Interviewer: The target is the TnpV protein from Thiolapillus sp., possibly one domain of it: MNQMNLVQATMKNPSIKILPTPKTAVTGRYGKVILEHLKTNQVKRYRKMQKNGTLQKYLAEQEQRAREQIADLMPKLFDSLILDAQVMGKDTLNYELRHRLMNTAHKEAEMTILGDMAPGGLSRL

The starting antibody Fv is: VH: EVQLVESGGGLVKPGGSLRLSCAASGFTFSDDTMHWVRQAPGKGLEWVSSISGDGGSTYYADSVKGRFTISRDNSGNSLFLQMNSLRVEDTAVYYCAREPFPLLTLSLRKSKVNWGQGTLVTVSS VL: QSVLTQTPSASGTPGQRVTISCSGSRSNIGRGHVYWFQQFPGAAPQLLIYRGFLRASGVPARFSGSKSDTSASLAISGLRSEDEAHYYCAAGDNNTERLVFGGGTKVTVL

The predicted pose of the binder on its target:
């Protein structure tokens, strides 16, 4: 709100150049999912964090936690898929297969971690 | 929704025979390994028998070999356990269980075990 | 005798962390899919953890699993009275298509 008022005042007086306002950390892919979860399912908590100015720090921390947890989980999921492919007799040295399994593992890790952190927010992915 | 419904339990005298059925729905029955698992009153879970998705491989616990026969009808989505020469120690709740083999899709979300609600077999004079 | 070895009991007070162990071998836990089942009295077992570490749908995040080549572990953090149940580990065996079980662990909430 206050940033929009400053922008509007700057636009009304063309001699004032738009100063770079400190941007809050850009919320990444996972922080956006978590934000929608807060706005939809935890409205009181969302508003409290807006009021006390902790929202952007919280979203940045949750983004980092999601990235770390996905990074930890993804190799385990990939290894599990490789084991399945080996049981099927597939060539697990085949680069196309490995790439497809890696993408599958990454998607499943995202769905798992964000399902825990942001129930009902997964459609934003 | 995956659904497994056992039937065919009842009271039978030692030396008698009984045939259990398990009706399956909500998944591609022919893709998955199926199990019979039993639980004697007050005891833990005991694996009894398994059958591959195509029915080509069958496996039995030593305690039931030669007396029990597992089979499946993939066109009718049904699993069976023929139990002959029943003994008092065969008294248990018998569960069918689905162990999905995710290799057709290499999908981690399709690798869940499901249980039926069980059917009671009582072997008593 | 169960193929997998579990401690027979574990207990904790509400809010505590309880860990259940499951010992097997490379031929079952190391090569197969590891499952954990929760069973309340008079009910069928229900899937809690699959592939050793993935929670089944609807299972709270306070349940977590891990495994090594020969053993598996289930942890319950923030223990609640509704967690009082029997817990069974199991492993699929890709060579024999068996589903081998542990003897079960009774968790008591004090």
């Amino acid at each position: 709100m206050n940033q929009m008022n400053l922008v509007q005042a700057t636009m009304k007086n063309p001699s004032i150049k738009i100063l770079p306002t400190p941007k809050t950390a850009v919320t990444g892919r996972y922080g956006k999912v978590i934000l929608e979860h807060l706005k939809t399912n935890q409205v009181k908590r969302y508003r409290k964090m807006q009021k006390n100015g902790t929202l952007q720090k919280y979203l940045a921390e949750q983004e980092q936690r999601a990235r770390e947890q996905i990074a930890d989980l993804m190799p385990k999921l990939f290894d599990s898929l490789i084991l399945d492919a080996q049981v099927m007799g597939k060539d697990t040295l085949n680069y196309e297969l490995r790439h497809r399994l890696m993408n599958t593992a990454h998607k499943e890790a995202e769905m798992t971690i964000l399902g825990d952190m942001a129930p009902g927010g997964l459609s934003r992915l | 929704e995956v659904q497994l419904v056992e039937s065919g339990g009842g009271l039978v005298k030692p030396g008698g025979s009984l045939r259990l059925s398990c009706a399956a729905s909500g998944f591609t029955f022919s893709d998955d390994t199926m199990h019979w698992v039993r639980q004697a009153p007050g005891k833990g879970l005991e694996w009894v028998s398994s059958i591959s998705g195509d029915g080509g491989s069958t496996y039995y616990a030593d305690s039931v070999k030669g007396r029990f026969t597992i089979s499946r009808d993939n066109s009718g989505n049904s699993l069976f356990l023929q139990m002959n020469s029943l003994r008092v120690e065969d008294t248990a709740v018998y569960y069918c269980a689905r162990e999905p083999f995710p290799l057709l899709t290499l999908s981690l979300r399709k690798s869940k075990v499901n249980w039926g609600q069980g059917t009671l077999v009582t072997v008593s004079s | 005798q169960s193929v997998l070895t579990q401690t027979p009991s574990a207990s904790g007070t509400p809010g505590q962390r309880v860990t259940i162990s499951c010992s097997g071998s490379r031929s079952n836990i190391g090569r197969g899919h590891v499952y954990w089942f929760q069973q309340f009295p008079g009910a069928a077992p229900q899937l809690l953890i699959y592939r050793g570490f993935l929670r089944a749908s609807g299972v709270p995040a306070r349940f977590s699993g891990s495994k090594s080549d020969t053993s598996a572990s289930l942890a319950i953090s923030g223990l609640r009275s509704e967690d009082e149940a029997h817990y069974y580990c199991a492993a699929g065996d890709n060579n024999t298509e068996r589903l081998v079980f542990g003897g079960g662990t009774k968790v008591t909430v004090l």

How does it sit?

Designer: Mainly through CDR-H3 and CDR-L2, against a largely helical surface. Structures and binding changes here are computed predictions, with nothing measured experimentally. Numbering is sequential along each chain; H: and L: mark the antibody's heavy and light chains, and target residues have no prefix.

Interviewer: What happens with H:Leu108Tyr, L:Leu54Trp and L:Asn94Val?

Designer: H:Leu108 rests against Leu77, Leu81 and Glu108, L:Leu54 against Leu77, and L:Asn94 against Val87. Computed binding goes down sharply, leaving no reliable pose. Two larger rings near Leu77 may crowd the interface.

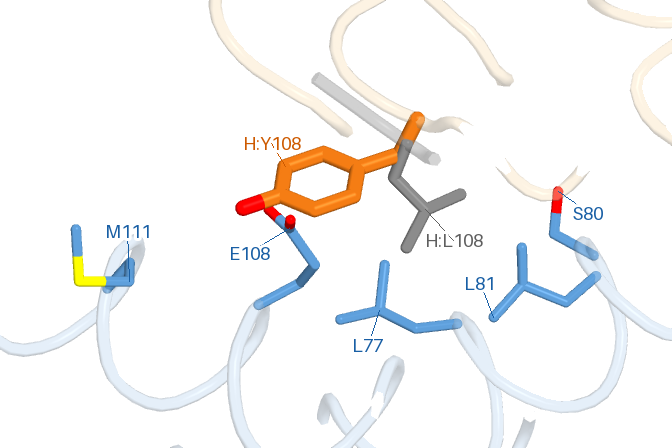
H:Leu108Tyr near Leu77, Leu81 and Glu108, with the old side chain gray, the new one orange and target residues blue. These views use one predicted model apiece and draw its polar contacts as dashes; a bond that most other predictions lack is treated as absent in the text.

Interviewer: And H:Pro102Phe, H:Leu103Thr and L:Arg55Val?

Designer: H:Pro102 grazes Asp84, H:Leu103 contacts Asp84, Val87 and Met88, and L:Arg55 forms a salt bridge with Asp116. Computed binding holds about level, so the baseline stays. The threonine only brushes Asp84 and the other two make no stable contact, suggesting the lost interactions are dispensable here.

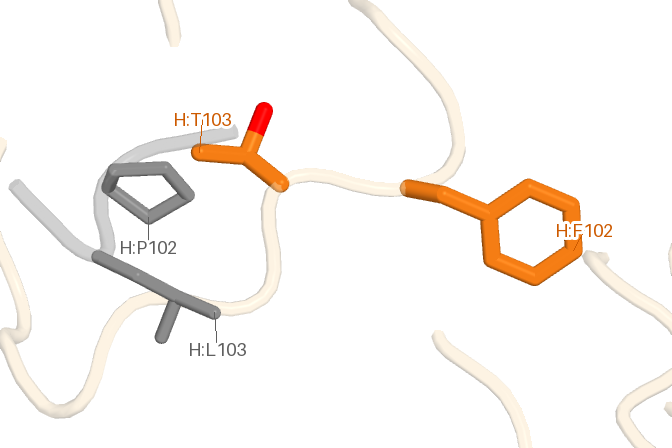
The substitutions H:Leu103Thr and H:Pro102Phe.

Interviewer: What about H:Arg109Phe, L:Arg51Thr and L:Asn94Tyr?

Designer: H:Arg109 pairs with Glu108, L:Arg51 pairs with Asp84 and hydrogen-bonds to Ser80, and L:Asn94 touches Val87. This candidate sends computed binding far down, with no dependable placement. Removing two salt bridges is a plausible cause.

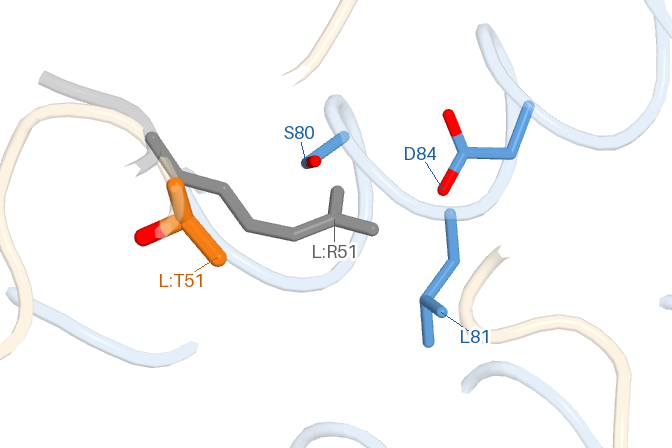
L:Arg51Thr beside Ser80, Leu81 and Asp84.

Interviewer: How do H:Leu104Tyr and L:Arg31Met fare?

Designer: H:Leu104 has no stable contact, and L:Arg31 skims Leu83. Computed binding goes up, and both join the baseline. The tyrosine lies against Asp84, Val87 and Met88, while the methionine brushes Leu83 and Val87. H:Leu103 gives up Val87 and Met88, and H:Arg109 its packing against Glu108. The broad ring may cover this patch better, though neither substitution is tested alone.

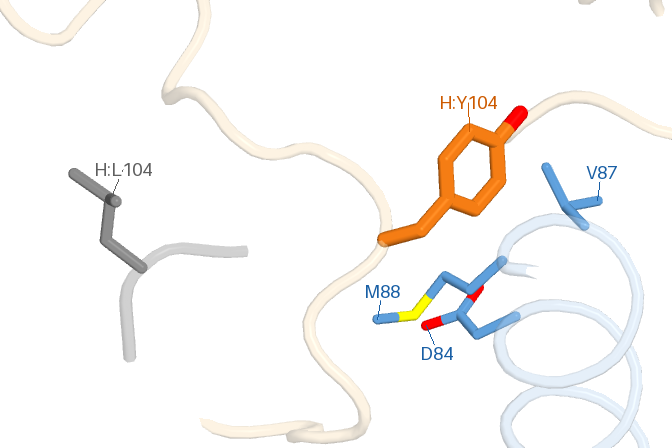
H:Leu104Tyr with Asp84, Val87 and Met88.

Interviewer: From there, H:Arg109Trp and L:Phe53Gln?

Designer: H:Arg109 now lacks a steady partner, while L:Phe53 lies along Lys76, Leu77 and Ser80. Computed binding goes down steeply, and the pose is uncertain. Polar glutamine may be a poor replacement for a ring lying against a helix.

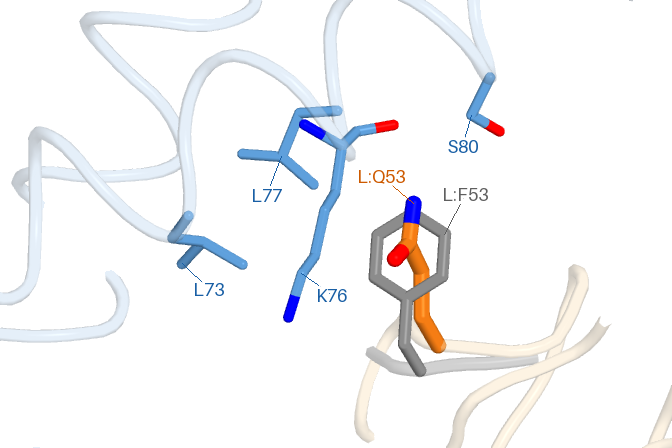
L:Phe53Gln near Leu73, Lys76, Leu77 and Ser80.

Interviewer: What of H:Leu106Arg, L:Phe53Tyr and L:Asn94Ser?

Designer: H:Leu106 touches Asp84, Ala85, Met88, Lys90 and Leu101; L:Phe53 sits as before, and L:Asn94 grazes Val87. Computed binding goes down. In a shifted pose, the arginine just reaches Thr104, L:Tyr53 keeps only Lys76, and the serine has no stable contact. H:Tyr104 trades Asp84 and Val87 for Leu97. A positive charge near Lys90 and Arg100 may be unwelcome.

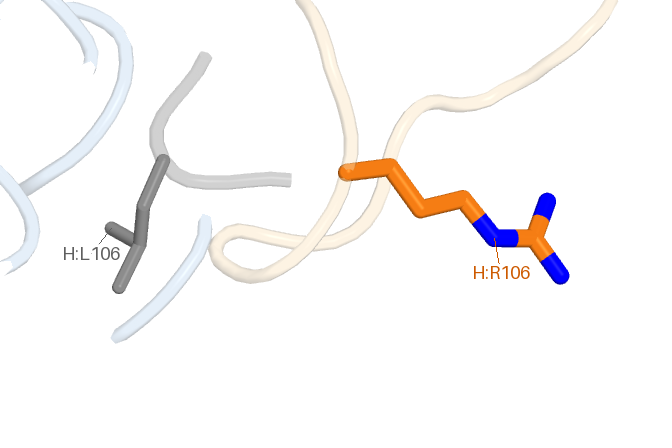
The substitution H:Leu106Arg.

Interviewer: And H:Tyr104Phe with H:Thr105Tyr?

Designer: H:Tyr104 covers Asp84, Val87 and Met88, and H:Thr105 lightly touches Asp84 and Met88. The pair takes computed binding down. Neither new ring holds a contact, and H:Leu106 loses Asp84, Ala85 and Met88, although H:Leu103 picks up the latter two. The missing hydroxyl or the bulkier neighbor could be rearranging the loop.

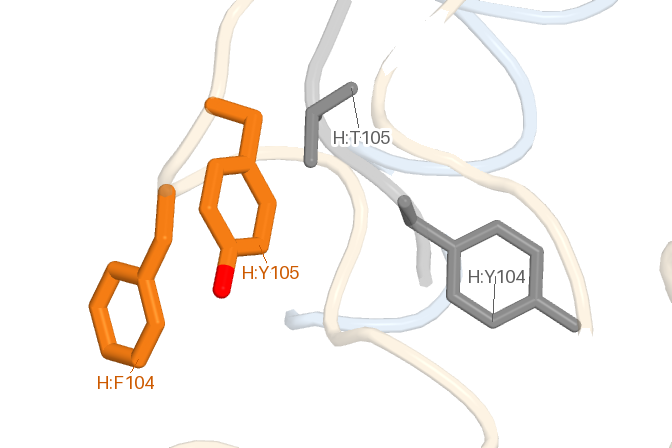
The substitutions H:Tyr104Phe and H:Thr105Tyr.

Interviewer: What do H:Leu106Glu and H:Leu108Ala do?

Designer: H:Leu106 occupies the patch around Met88 and Leu101, and H:Leu108 meets Leu77, Leu81 and Glu108. Computed binding goes up, making this candidate the baseline. The glutamate forms a salt bridge with Arg100 and leans on Leu101, while the alanine makes a backbone hydrogen bond to Glu108. H:Pro102 gains Met88, and H:Tyr104 exchanges Val87 for Ala85 and Lys90. Charge pairing and reduced bulk may together let the loop settle better.

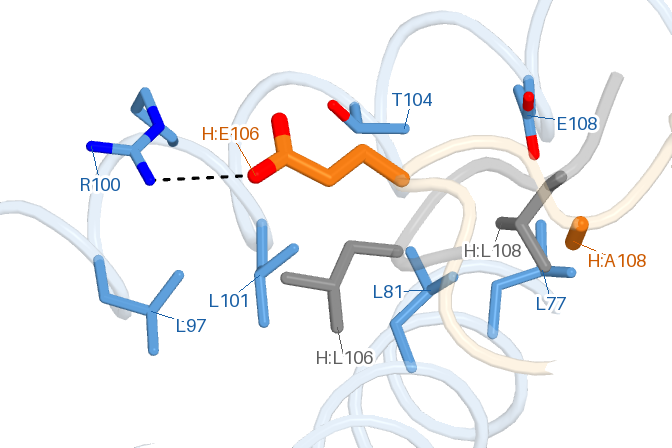
H:Leu106Glu and H:Leu108Ala among Leu77, Leu81, Arg100, Leu101 and Glu108.

Interviewer: Next, H:Leu103Tyr, H:Glu106Phe and L:Arg51Asn?

Designer: H:Leu103 skims Asp84, H:Glu106 engages Arg100 and Leu101, and L:Arg51 holds Ser80 and Asp84. Computed binding goes a long way down, and no trustworthy pose emerges. Neutral replacements cannot keep either salt bridge, which probably matters.

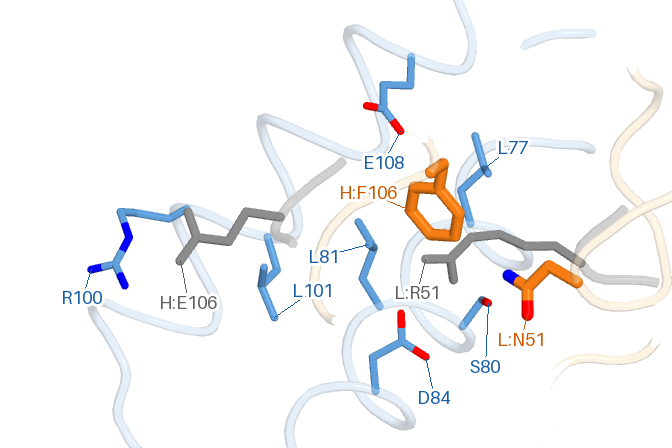
H:Glu106Phe and L:Arg51Asn with Ser80, Asp84, Arg100 and Leu101.

Interviewer: How about H:Tyr104Trp and H:Ala108Ile?

Designer: H:Tyr104 contacts Asp84, Ala85, Met88, Lys90 and Leu101, and H:Ala108 has its backbone bond to Glu108. Here computed binding goes down. Tryptophan leaves Asp84 and Ala85 and reaches Leu97. Isoleucine meets Leu77, Leu81 and Glu108 without the backbone bond, while H:Pro102 loses Met88 and H:Glu106 loses Leu101. The extra bulk seems to unseat the loop.

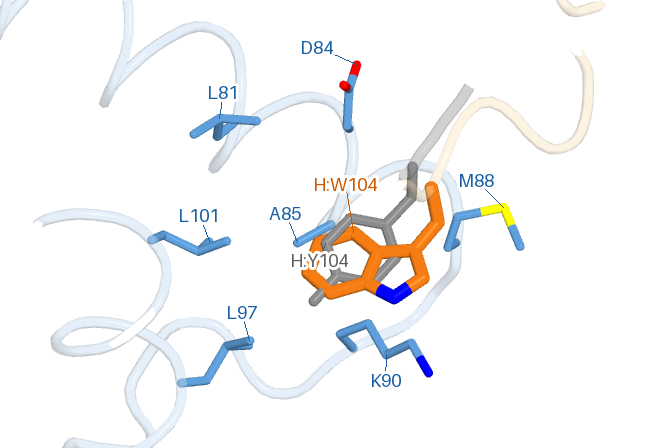
H:Tyr104Trp amid Asp84, Met88, Lys90, Leu97 and Leu101.

Interviewer: And H:Pro102Ser with L:Arg51Thr?

Designer: H:Pro102 rests on Met88, and L:Arg51 bonds to Ser80 and Asp84. Computed binding goes down heavily, with the placement unresolved. Threonine is probably too short to replace arginine and lacks its charge, though losing proline could also loosen CDR-H3.

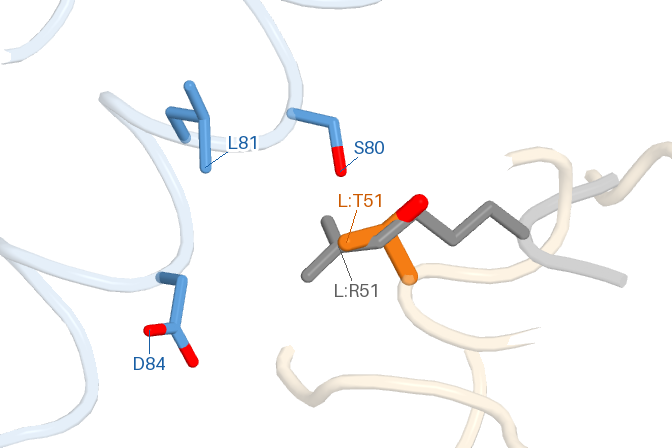
L:Arg51Thr near Ser80, Leu81 and Asp84.

Interviewer: What comes of H:Thr105Gln, H:Arg109Lys and H:Val113Ile?

Designer: Of these, only H:Arg109 has a consistent contact, against Glu108. Computed binding goes up, and all three enter the baseline. Lysine keeps that packing, adds a backbone hydrogen bond to Glu108 and hydrogen-bonds to Thr112. The other two still lack stable contacts, and H:Tyr104 loses Lys90. The new bonds are a likely explanation, but indirect help from the other substitutions remains possible.

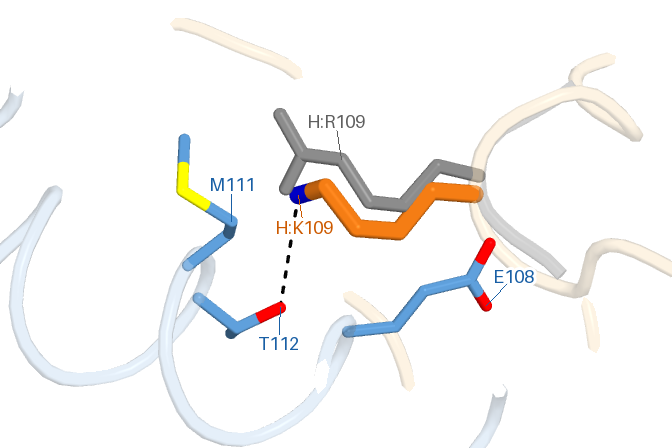
H:Arg109Lys beside Glu108, Met111 and Thr112.

Interviewer: Then L:His33Phe and L:Leu54Gly?

Designer: L:His33 hydrogen-bonds to Asp84, and L:Leu54 touches Leu77. With both replaced, computed binding goes far down and no pose is convincing. Phenylalanine cannot make that bond and glycine has no side chain to pack, so either could be responsible.

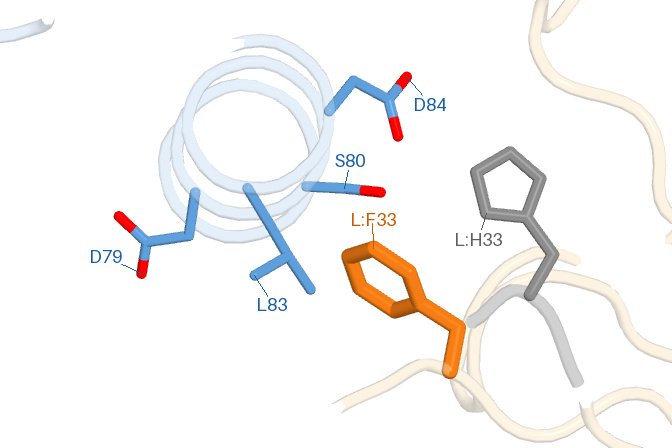
L:His33Phe near Asp79, Ser80, Leu83 and Asp84.

Interviewer: What about H:Lys112Asn and L:Gly32Ser?

Designer: Neither original residue consistently touches the target. Computed binding goes down sharply. The serine grazes Leu83, L:His33 gains Ser80, and L:Met31 loses Val87. These small changes do not explain so large a drop.

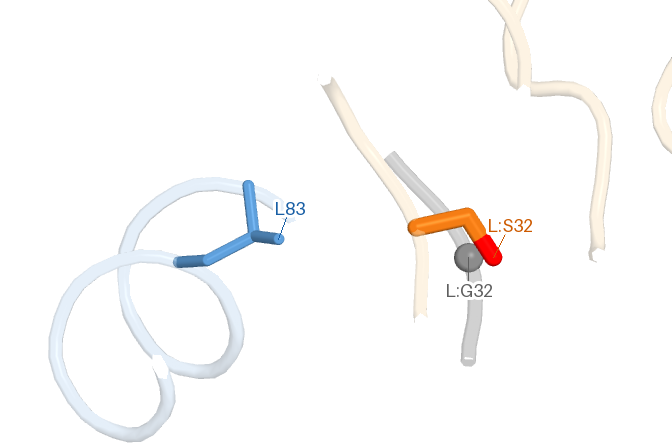
L:Gly32Ser beside Leu83.

Interviewer: And H:Leu103Ile with L:Phe53Leu?

Designer: H:Leu103 sits against Met88, and L:Phe53 spans Leu73, Lys76, Leu77 and Ser80. Computed binding goes down greatly, without a reliable pose. Both replacements remain hydrophobic, which suggests that shape matters at one or both positions.

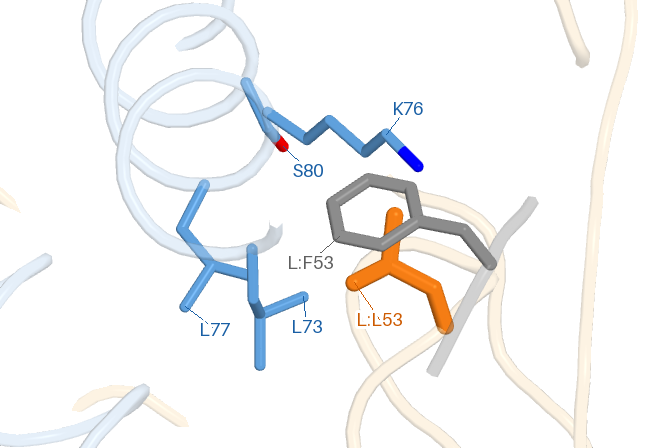
L:Phe53Leu with Leu73, Lys76, Leu77 and Ser80.

Interviewer: Which design comes out best?

Designer: The one carrying H:Leu104Tyr, H:Thr105Gln, H:Leu106Glu, H:Leu108Ala, H:Arg109Lys, H:Val113Ile and L:Arg31Met. Its computed binding is far above the start's, and its interface is predicted with moderate confidence. Its sequence is: VH: EVQLVESGGGLVKPGGSLRLSCAASGFTFSDDTMHWVRQAPGKGLEWVSSISGDGGSTYYADSVKGRFTISRDNSGNSLFLQMNSLRVEDTAVYYCAREPFPLYQESAKKSKINWGQGTLVTVSS VL: QSVLTQTPSASGTPGQRVTISCSGSRSNIGMGHVYWFQQFPGAAPQLLIYRGFLRASGVPARFSGSKSDTSASLAISGLRSEDEAHYYCAAGDNNTERLVFGGGTKVTVL

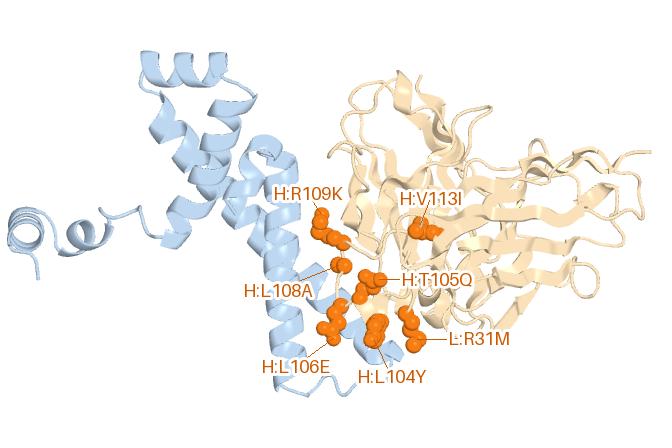
The final complex, with the target pale blue, the binder pale orange and side chains that differ from the start as orange spheres.

Interviewer: So what does this target want from a binder?

Designer: On the light chain, the predictions favor L:Arg51 and L:His33 as polar partners for Asp84, the ring of L:Phe53 along Leu73 to Ser80, and hydrophobic L:Leu54 and L:Met31 against Leu77 and Val87, respectively. In CDR-H3 they favor H:Leu103 on Met88, acidic H:Glu106 facing Arg100, small H:Ala108 with its backbone bond to Glu108, and H:Lys109 reaching Glu108 and Thr112. H:Tyr104 also appears preferred, though it is not among the final design's steady contacts.

They argue against removing L:Arg51's charge, replacing L:Phe53, or putting arginine at H:106 or bulk at H:108. Because every candidate combines substitutions, each preference remains an inference.